Interviewer: How does a small protein grip a mostly helical surface where exposed hydrophobic side chains sit among charges of both signs? That is the problem posed by this site on a chemotaxis protein from Leptospira.

The target sequence is: MTSKNPIDTVKLLDDIKKTATQVLKKDVSTYSGFSEKQLKDIAKQAAELQAGIIKGEVSKESEEYFSQGIKDMTVNFANTLEGLALVTVEKLWNAIVDVVWEAVEKGIGASLPKPK

The starting minibinder is: ESELLKKIKEILKIKDYKELKEKLKKLPEEEIDKNPFSNFKDEKEVFDYLKKIREEIRKDMEARKYFFPDGGWTPVFSFFNDLGFEALKKLKQ

Modelled complex:
């Protein structure tokens, strides 16, 4: 089974950077602690999860395991940036989660529950 | 303490960051080939086990103030997702 909207990891990386910059009102790549490699890993894992759901390999039970891992990576990215107030860190990773989840959901044609 | 958890803890003792990352990347395929999940009844038991191991490693890293120099804990979280996908491959066989 082939996805109609497979994640383009380069585009997803770009969308994450744009959203982060919008939240921060400053180019995210200029912050100390910024790691493009972390965002590439997040995008890769999002693509892997989307593919696994489409192929029917990822069940609802295992879906949560993978989605929690992606959220943890996203929270870690936000916490790695220096000079952010705690509320800004929370706003930042929430916004990135929304972008990543939207990308996965477009390819699977269904809602992906966000882990707590 | 499972053999998989012991192996992960040993890899996390490696001081050379590049070597540590390489061993974490290889571990899912190496350990899954040995089929460490053969004693579990179903997918739920496998993923409950993986969730438990992930949480134990997270607590261990927090207790040690452990932090990868390039990306904090991202290599560990990425490793666990990769391990989950390898587990799914074995469960499908």
């Amino acid at each position: 089974m082939t996805s109609k909207n497979p994640i383009d990891t380069v585009k997803l990386l770009d969308d994450i950077k744009k959203t982060a910059t919008q939240v921060l009102k400053k180019d995210v790549s200029t912050y100390s602690g910024f790691s493009e490699k972390q965002l590439k890993d997040i995008a890769k894992q999002a693509a892997e999860l989307q593919a696994g759901i489409i192929k029917g390999e990822v069940s609802k039970e295992s879906e949560e395991y993978f989605s929690q891992g992606i959220k943890d990576m996203t929270v870690n990215f936000a916490n790695t940036l220096e000079g952010l107030a705690l509320v800004t860190v929370e706003k930042l990773w929430n916004a990135i989660v929304d972008v990543v989840w939207e990308a996965v959901e477009k390819g699977i044609g269904a809602s992906l529950p966000k882990p707590k | 303490e499972s053999e998989l958890l012991k192996k992960i803890k040993e890899i996390l003792k490696i001081k050379d960051y590049k070597e540590l990352k390489e061993k974490l990347k290889k571990l899912p395929e190496e350990e899954i080939d040995k089929n460490p999940f053969s004693n579990f009844k179903d997918e739920k038991e496998v993923f409950d086990y993986l969730k438990k191991i992930r949480e134990e490693i997270r607590k261990d890293m927090e207790a040690r103030k452990y932090f990868f120099p390039d990306g904090g804990w991202t290599p560990v979280f990425s490793f666990f997702n990769d391990l989950g996908f390898e587990a799914l491959k074995k469960l499908k066989q």

Designer: It has to cover the hydrophobic groups while accommodating the charges. The structures and binding effects here are all model predictions, so experiments might show something different.

Interviewer: What is the predicted effect of N81Y, in the binder's fourth helix?

Designer: Positive. Asn81 hydrogen-bonds to the target's Gln45 and Phe66 backbone, and rests against both residues. Tyr81 bonds to the Gln45 backbone instead and extends the packing to Gly69 and Ile70. The ring probably fills the space better, outweighing the loss of binder Asp82's links to target Lys44 and Gln45. This becomes the working design.

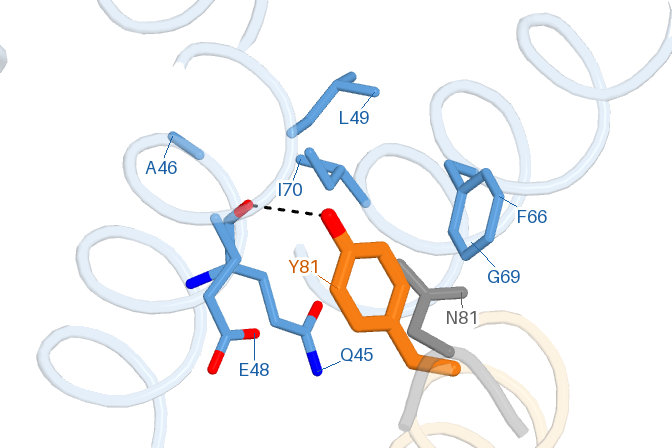
N81Y, with the old side chain gray, the new one orange, and target residues including Gln45, Phe66, Gly69 and Ile70 blue. In every panel, a dashed line is a polar contact in that particular model; the text goes by what most predictions agree on, which may be fewer bonds.

Interviewer: Is E43D with S78F likely to strengthen binding?

Designer: No, it probably weakens it. In helix 3, Glu43 hydrogen-bonds to target Ser59 and Ser62, whereas the shorter Asp keeps only Ser59 and sits near the negative Glu61. In helix 4, Phe78 lies against target Asp41 and Gln45, which Ser only grazes, a polar setting for a ring. Either substitution could be responsible.

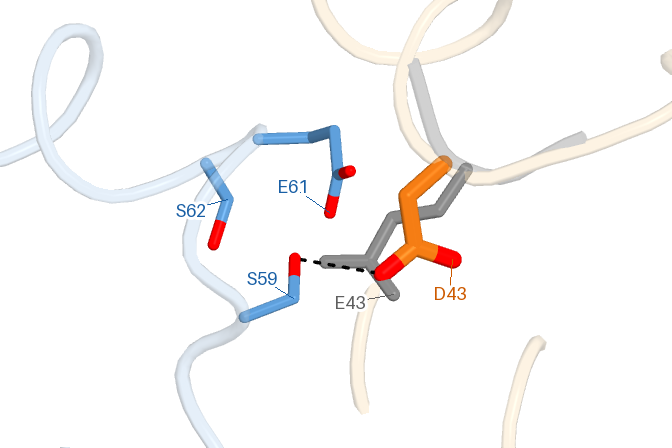
E43D beside target Ser59, Glu61 and Ser62.

Interviewer: Tell me what W73I with F85L does to predicted affinity.

Designer: Lowers it sharply. Trp73, in the loop before helix 4, makes a backbone hydrogen bond to target Asn76, which Ile hardly reaches. Phe85 covers target Glu48, Val58 and Phe66, while Leu keeps just Phe66. Both positions lose contact, so I can't divide the blame.

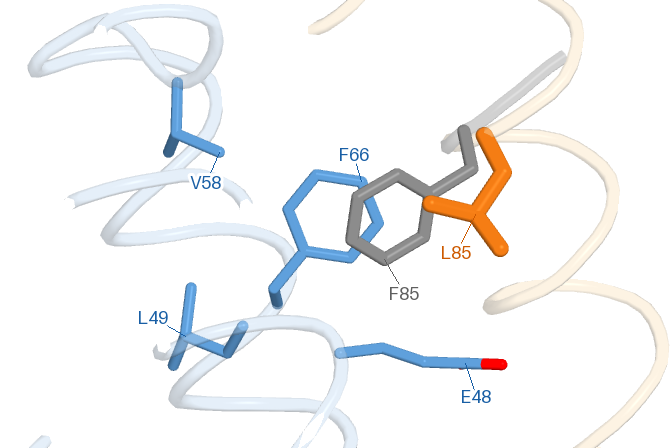
F85L among target Glu48, Val58 and Phe66.

Interviewer: Is F47Y a predicted improvement or regression over the working design?

Designer: A large regression. Phe47, in helix 3, nestles against target Ser62, Tyr65 and Phe66. Tyr adds hydrogen bonds to Ser59 and Ser62 but loses Phe66, and binder Glu43 loses its own bond to Ser62. The hydroxyl seems to compete for an existing partner while drawing the ring away from hydrophobic contact.

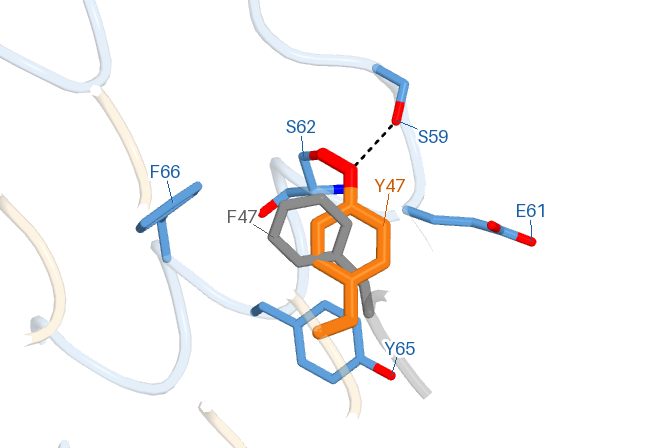
F47Y with target Ser59, Ser62, Tyr65 and Phe66.

Interviewer: What's the computed effect of L50I?

Designer: Strongly negative. Leu50, also in helix 3, leans on target Tyr65. With Ile, the complex has no reliable predicted arrangement, so I can't describe new contacts. Branching next to the backbone may fit this helix poorly.

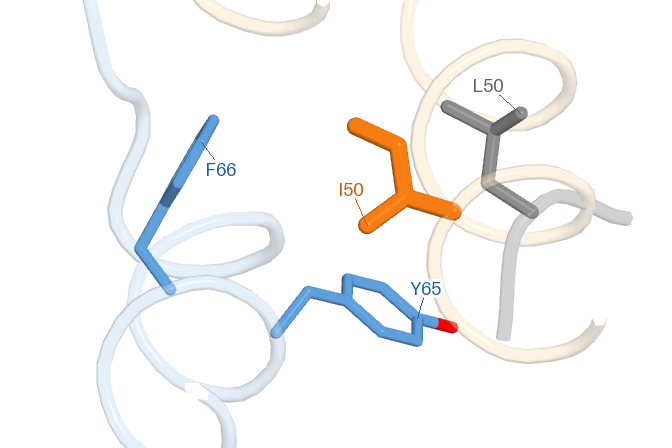
L50I near target Tyr65 and Phe66.

Interviewer: Are S78E and K92R together likely to strengthen binding?

Designer: Yes, likely. Ser78 makes little contact, while Glu forms a salt bridge with target Lys37, despite the like charge of Asp41 nearby. At the end of helix 4, Arg92 trades the lysine's salt bridge with target Glu57 for a hydrogen bond to its backbone. Both join the working design, though this variant cannot separate their contributions.

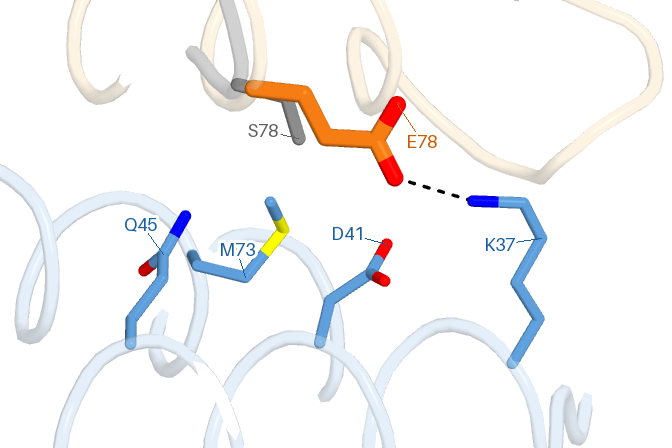
S78E with target Lys37, Asp41 and Gln45.

Interviewer: What do R54E and Y81H do to modelled affinity?

Designer: They lower it greatly. Arg54, in helix 3, bonds to the target's Tyr65 backbone and lies along Tyr65 and Gln68. Glu gives that up and brings negative charge near Asp72. His81 touches target Tyr65 and Phe66 but loses Gln45, Gly69 and Ile70. Repulsion and reduced coverage are both plausible causes.

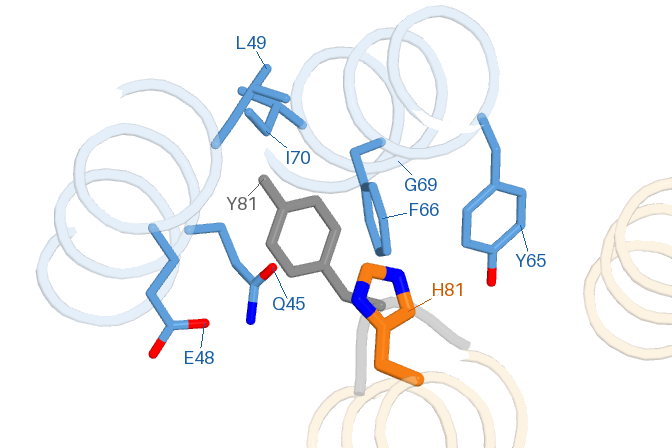
Y81H amid target Gln45, Tyr65, Phe66, Gly69 and Ile70.

Interviewer: And R54A with F80L: improvement or regression?

Designer: A predicted regression. Ala54 is too short to replace the arginine's contacts and only brushes target Tyr65. In helix 4, Leu80 keeps the backbone hydrogen bond that Phe makes to Tyr65. The visible loss is at 54, but the change at 80 may matter too.

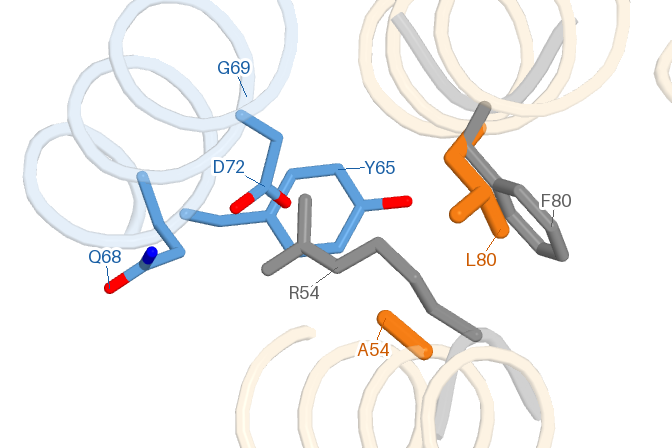
R54A and F80L beside target Tyr65, Gln68 and Asp72.

Interviewer: What is the expected effect of W73Y, T74V and F85R together?

Designer: Positive. Tyr73 keeps the backbone bond to target Asn76 and adds packing there. At the start of helix 4, Val74 exchanges threonine's hydrogen bonds to target Gln38 and Asn76 for packing against Lys37 and Gln38. Arg85 retains only Phe66 of the phenylalanine's partners.

The binder's loop also shifts its contacts: Phe67 meets target Thr80 and the Asp70 backbone bonds to target Ser35, while Gly71 lets go of Asn76. Tyr81 loses its hydrogen bond and its contact with target Ile70. A better-seated loop may explain the gain, but no substitution can claim it alone. All three enter the working design.

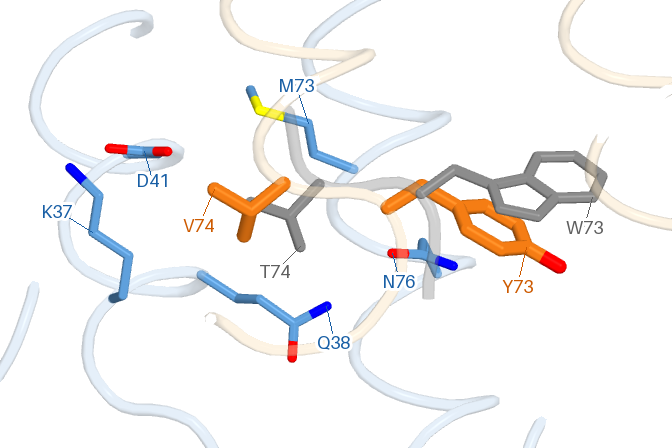
T74V and W73Y with target Lys37, Gln38 and Asn76.

Interviewer: Is V74S likely to strengthen binding?

Designer: No, it probably weakens it a great deal. Ser makes no lasting contact where Val meets target Lys37 and Gln38, and the loop's contacts with Thr80 and Ser35 disappear. Valine's methyl groups may brace this region against the aliphatic stems of those polar side chains.

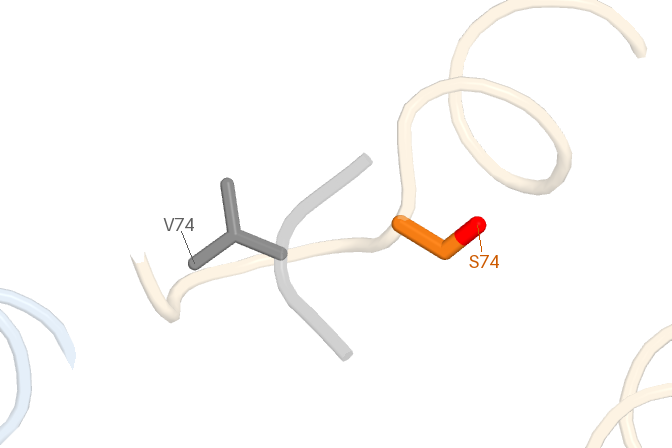
V74S, with the old binder overlaid on the new pose and no target residue near enough to draw.

Interviewer: Tell me what F67I with E78K does to affinity.

Designer: Lowers it substantially, in the prediction. Ile67 fails to keep the ring's contact with target Thr80. Lys78 cannot pair with target Lys37 and scarcely touches Asp41, so reversing the charge buys no replacement salt bridge. The loop's backbone bonds to Ser35 and Asn76 go too.

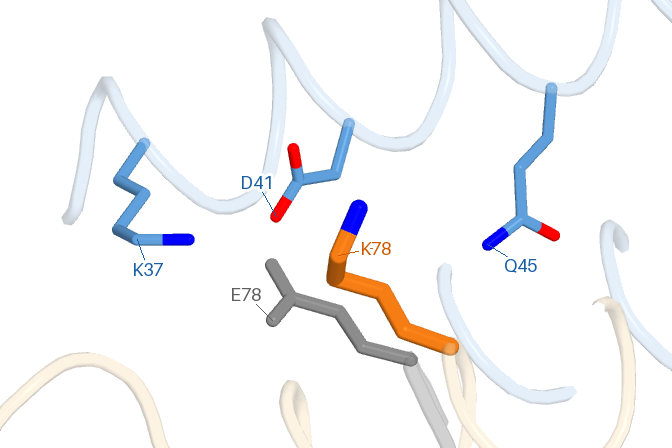
E78K near target Lys37, Asp41 and Gln45.

Interviewer: Does L50M with Y81S improve on the working design or regress?

Designer: It is predicted to regress badly. Met50 still rests on target Tyr65, as Leu does. Tyr81 spans target Gln45, Glu48 and Phe66, whereas Ser reaches only Phe66. I suspect the missing ring, although methionine isn't cleared.

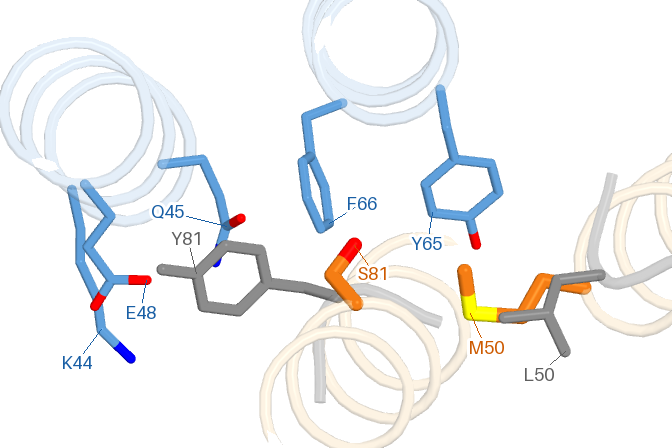
Y81S and L50M with target Gln45, Glu48, Tyr65 and Phe66.

Interviewer: What's the predicted effect of F77L with E78D?

Designer: Strongly negative. Phe77, in helix 4, covers target Asp72, Met73 and Asn76, and Leu drops Asn76. Asp78 leaves target Lys37 for a salt bridge with Lys44 and a hydrogen bond to Gln45, still close to Asp41. Those new links evidently don't compensate, perhaps because the loop also loses Ser35 and Thr80.

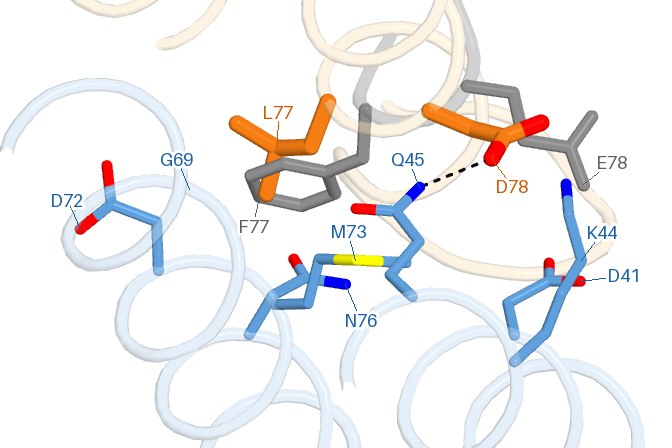
F77L and E78D with target Asp41, Lys44, Gln45, Met73 and Asn76.

Interviewer: Is L83I likely to strengthen binding?

Designer: No, it is probably neutral. Either side chain at this helix 4 position only skims target Tyr65, which may explain the tolerance. The working design keeps Leu.

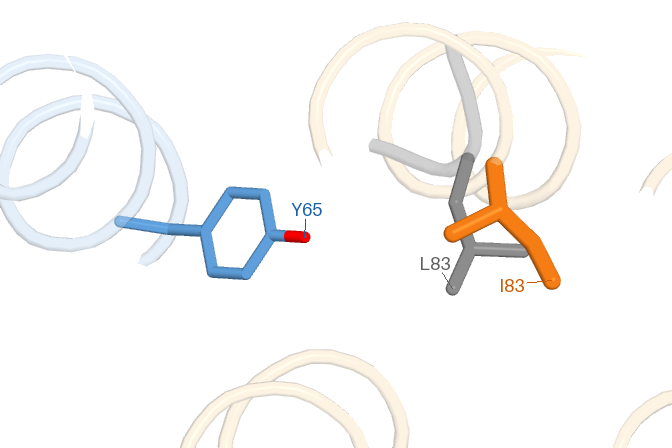
L83I beside target Tyr65.

Interviewer: What happens to computed affinity with F67Y and D70G?

Designer: It falls steeply. Tyr67 still meets target Thr80, but Gly70 loses the backbone bond that Asp makes to target Ser35. Glycine's flexibility might loosen the loop, though the added hydroxyl could also contribute.

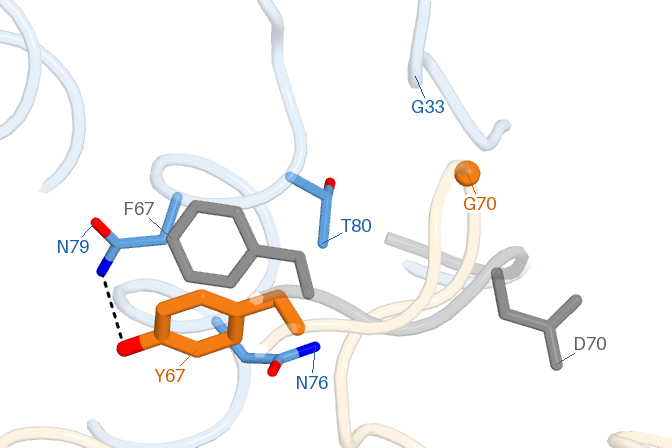
F67Y and D70G near target Asn76, Asn79 and Thr80, with the old binder overlaid on the new pose.

Interviewer: Is E78S, restoring the original residue, an improvement or a regression?

Designer: A large predicted regression. The salt bridge to target Lys37 vanishes, leaving Ser in marginal contact with Asp41 and Gln45. Binder Val74 also loses Lys37, and Phe67 loses Thr80. This variant isolates Glu78, and suggests that its reach and charge help organize the neighboring contacts.

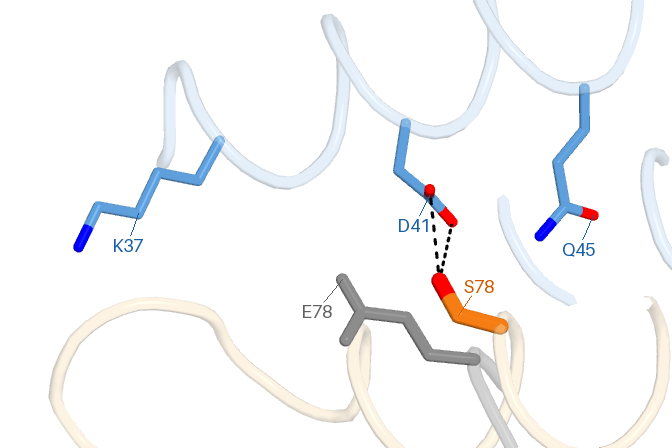
E78S with target Lys37, Asp41 and Gln45.

Interviewer: What's the modelled effect of F80M?

Designer: Strongly negative. Both residues make the same backbone bond to target Tyr65, and although the loop loses its bond to Ser35, the contacts don't really explain so large a drop. The ring might support the binder's own fold.

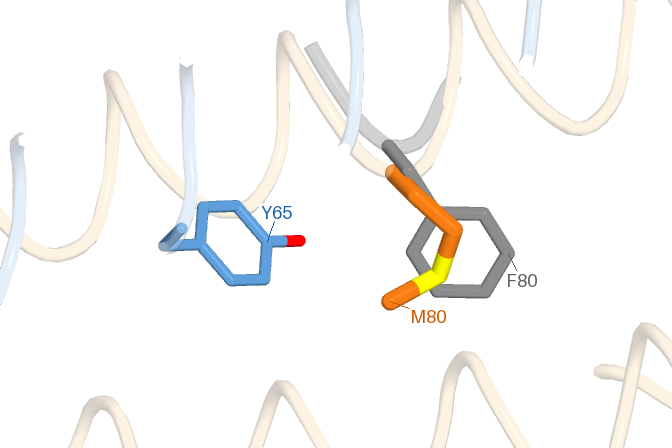
F80M next to target Tyr65.

Interviewer: Is L88D likely to strengthen binding?

Designer: No, it probably weakens it severely. Leu88, in helix 4, fits against target Val58, Ser62 and Phe66. Asp offers only a hydrogen bond to Ser62, and the loop loses contacts as well. Putting a carboxylate against a hydrophobic patch probably costs more than that bond returns.

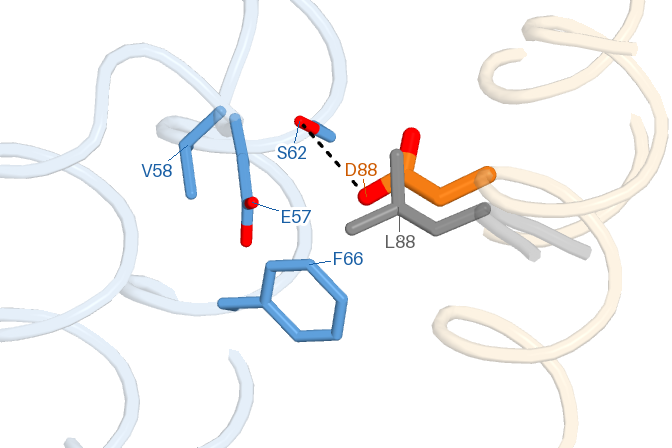
L88D among target Val58, Ser62 and Phe66.

Interviewer: Which design comes out best overall?

Designer: The one carrying W73Y, T74V, S78E, N81Y, F85R and K92R. It is predicted to bind far better than the start, with a confidently modelled interface.

Its sequence is: ESELLKKIKEILKIKDYKELKEKLKKLPEEEIDKNPFSNFKDEKEVFDYLKKIREEIRKDMEARKYFFPDGGYVPVFEFFYDLGREALKKLRQ

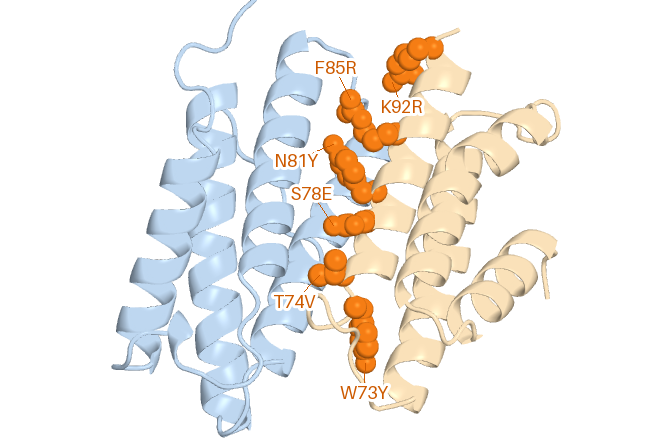
The final complex, with the target pale blue, the binder pale orange and side chains that differ from the start as orange spheres.

Interviewer: So what does this target want from a binder?

Designer: The predictions favor close hydrophobic packing around the target's Tyr65 and Phe66, supplied by the binder's Phe47, Leu50, Tyr81 and Leu88, with Phe80 preserved. Toward the target's Lys37 and Gln38, they favor a compact nonpolar Val74 and a long acidic Glu78. On evidence from combined substitutions only, they also favor Arg54 along target Tyr65, rings at 73 and 77 by target Asn76, and a loop that keeps Phe67 and Asp70.

They disfavor small polar residues at 74 and 78, isoleucine at 50, and exchanging hydrophobic contact for hydrogen bonds at 47 or 88. Even conservative substitutions look costly at the heart of this interface, while peripheral position 83 accepts one.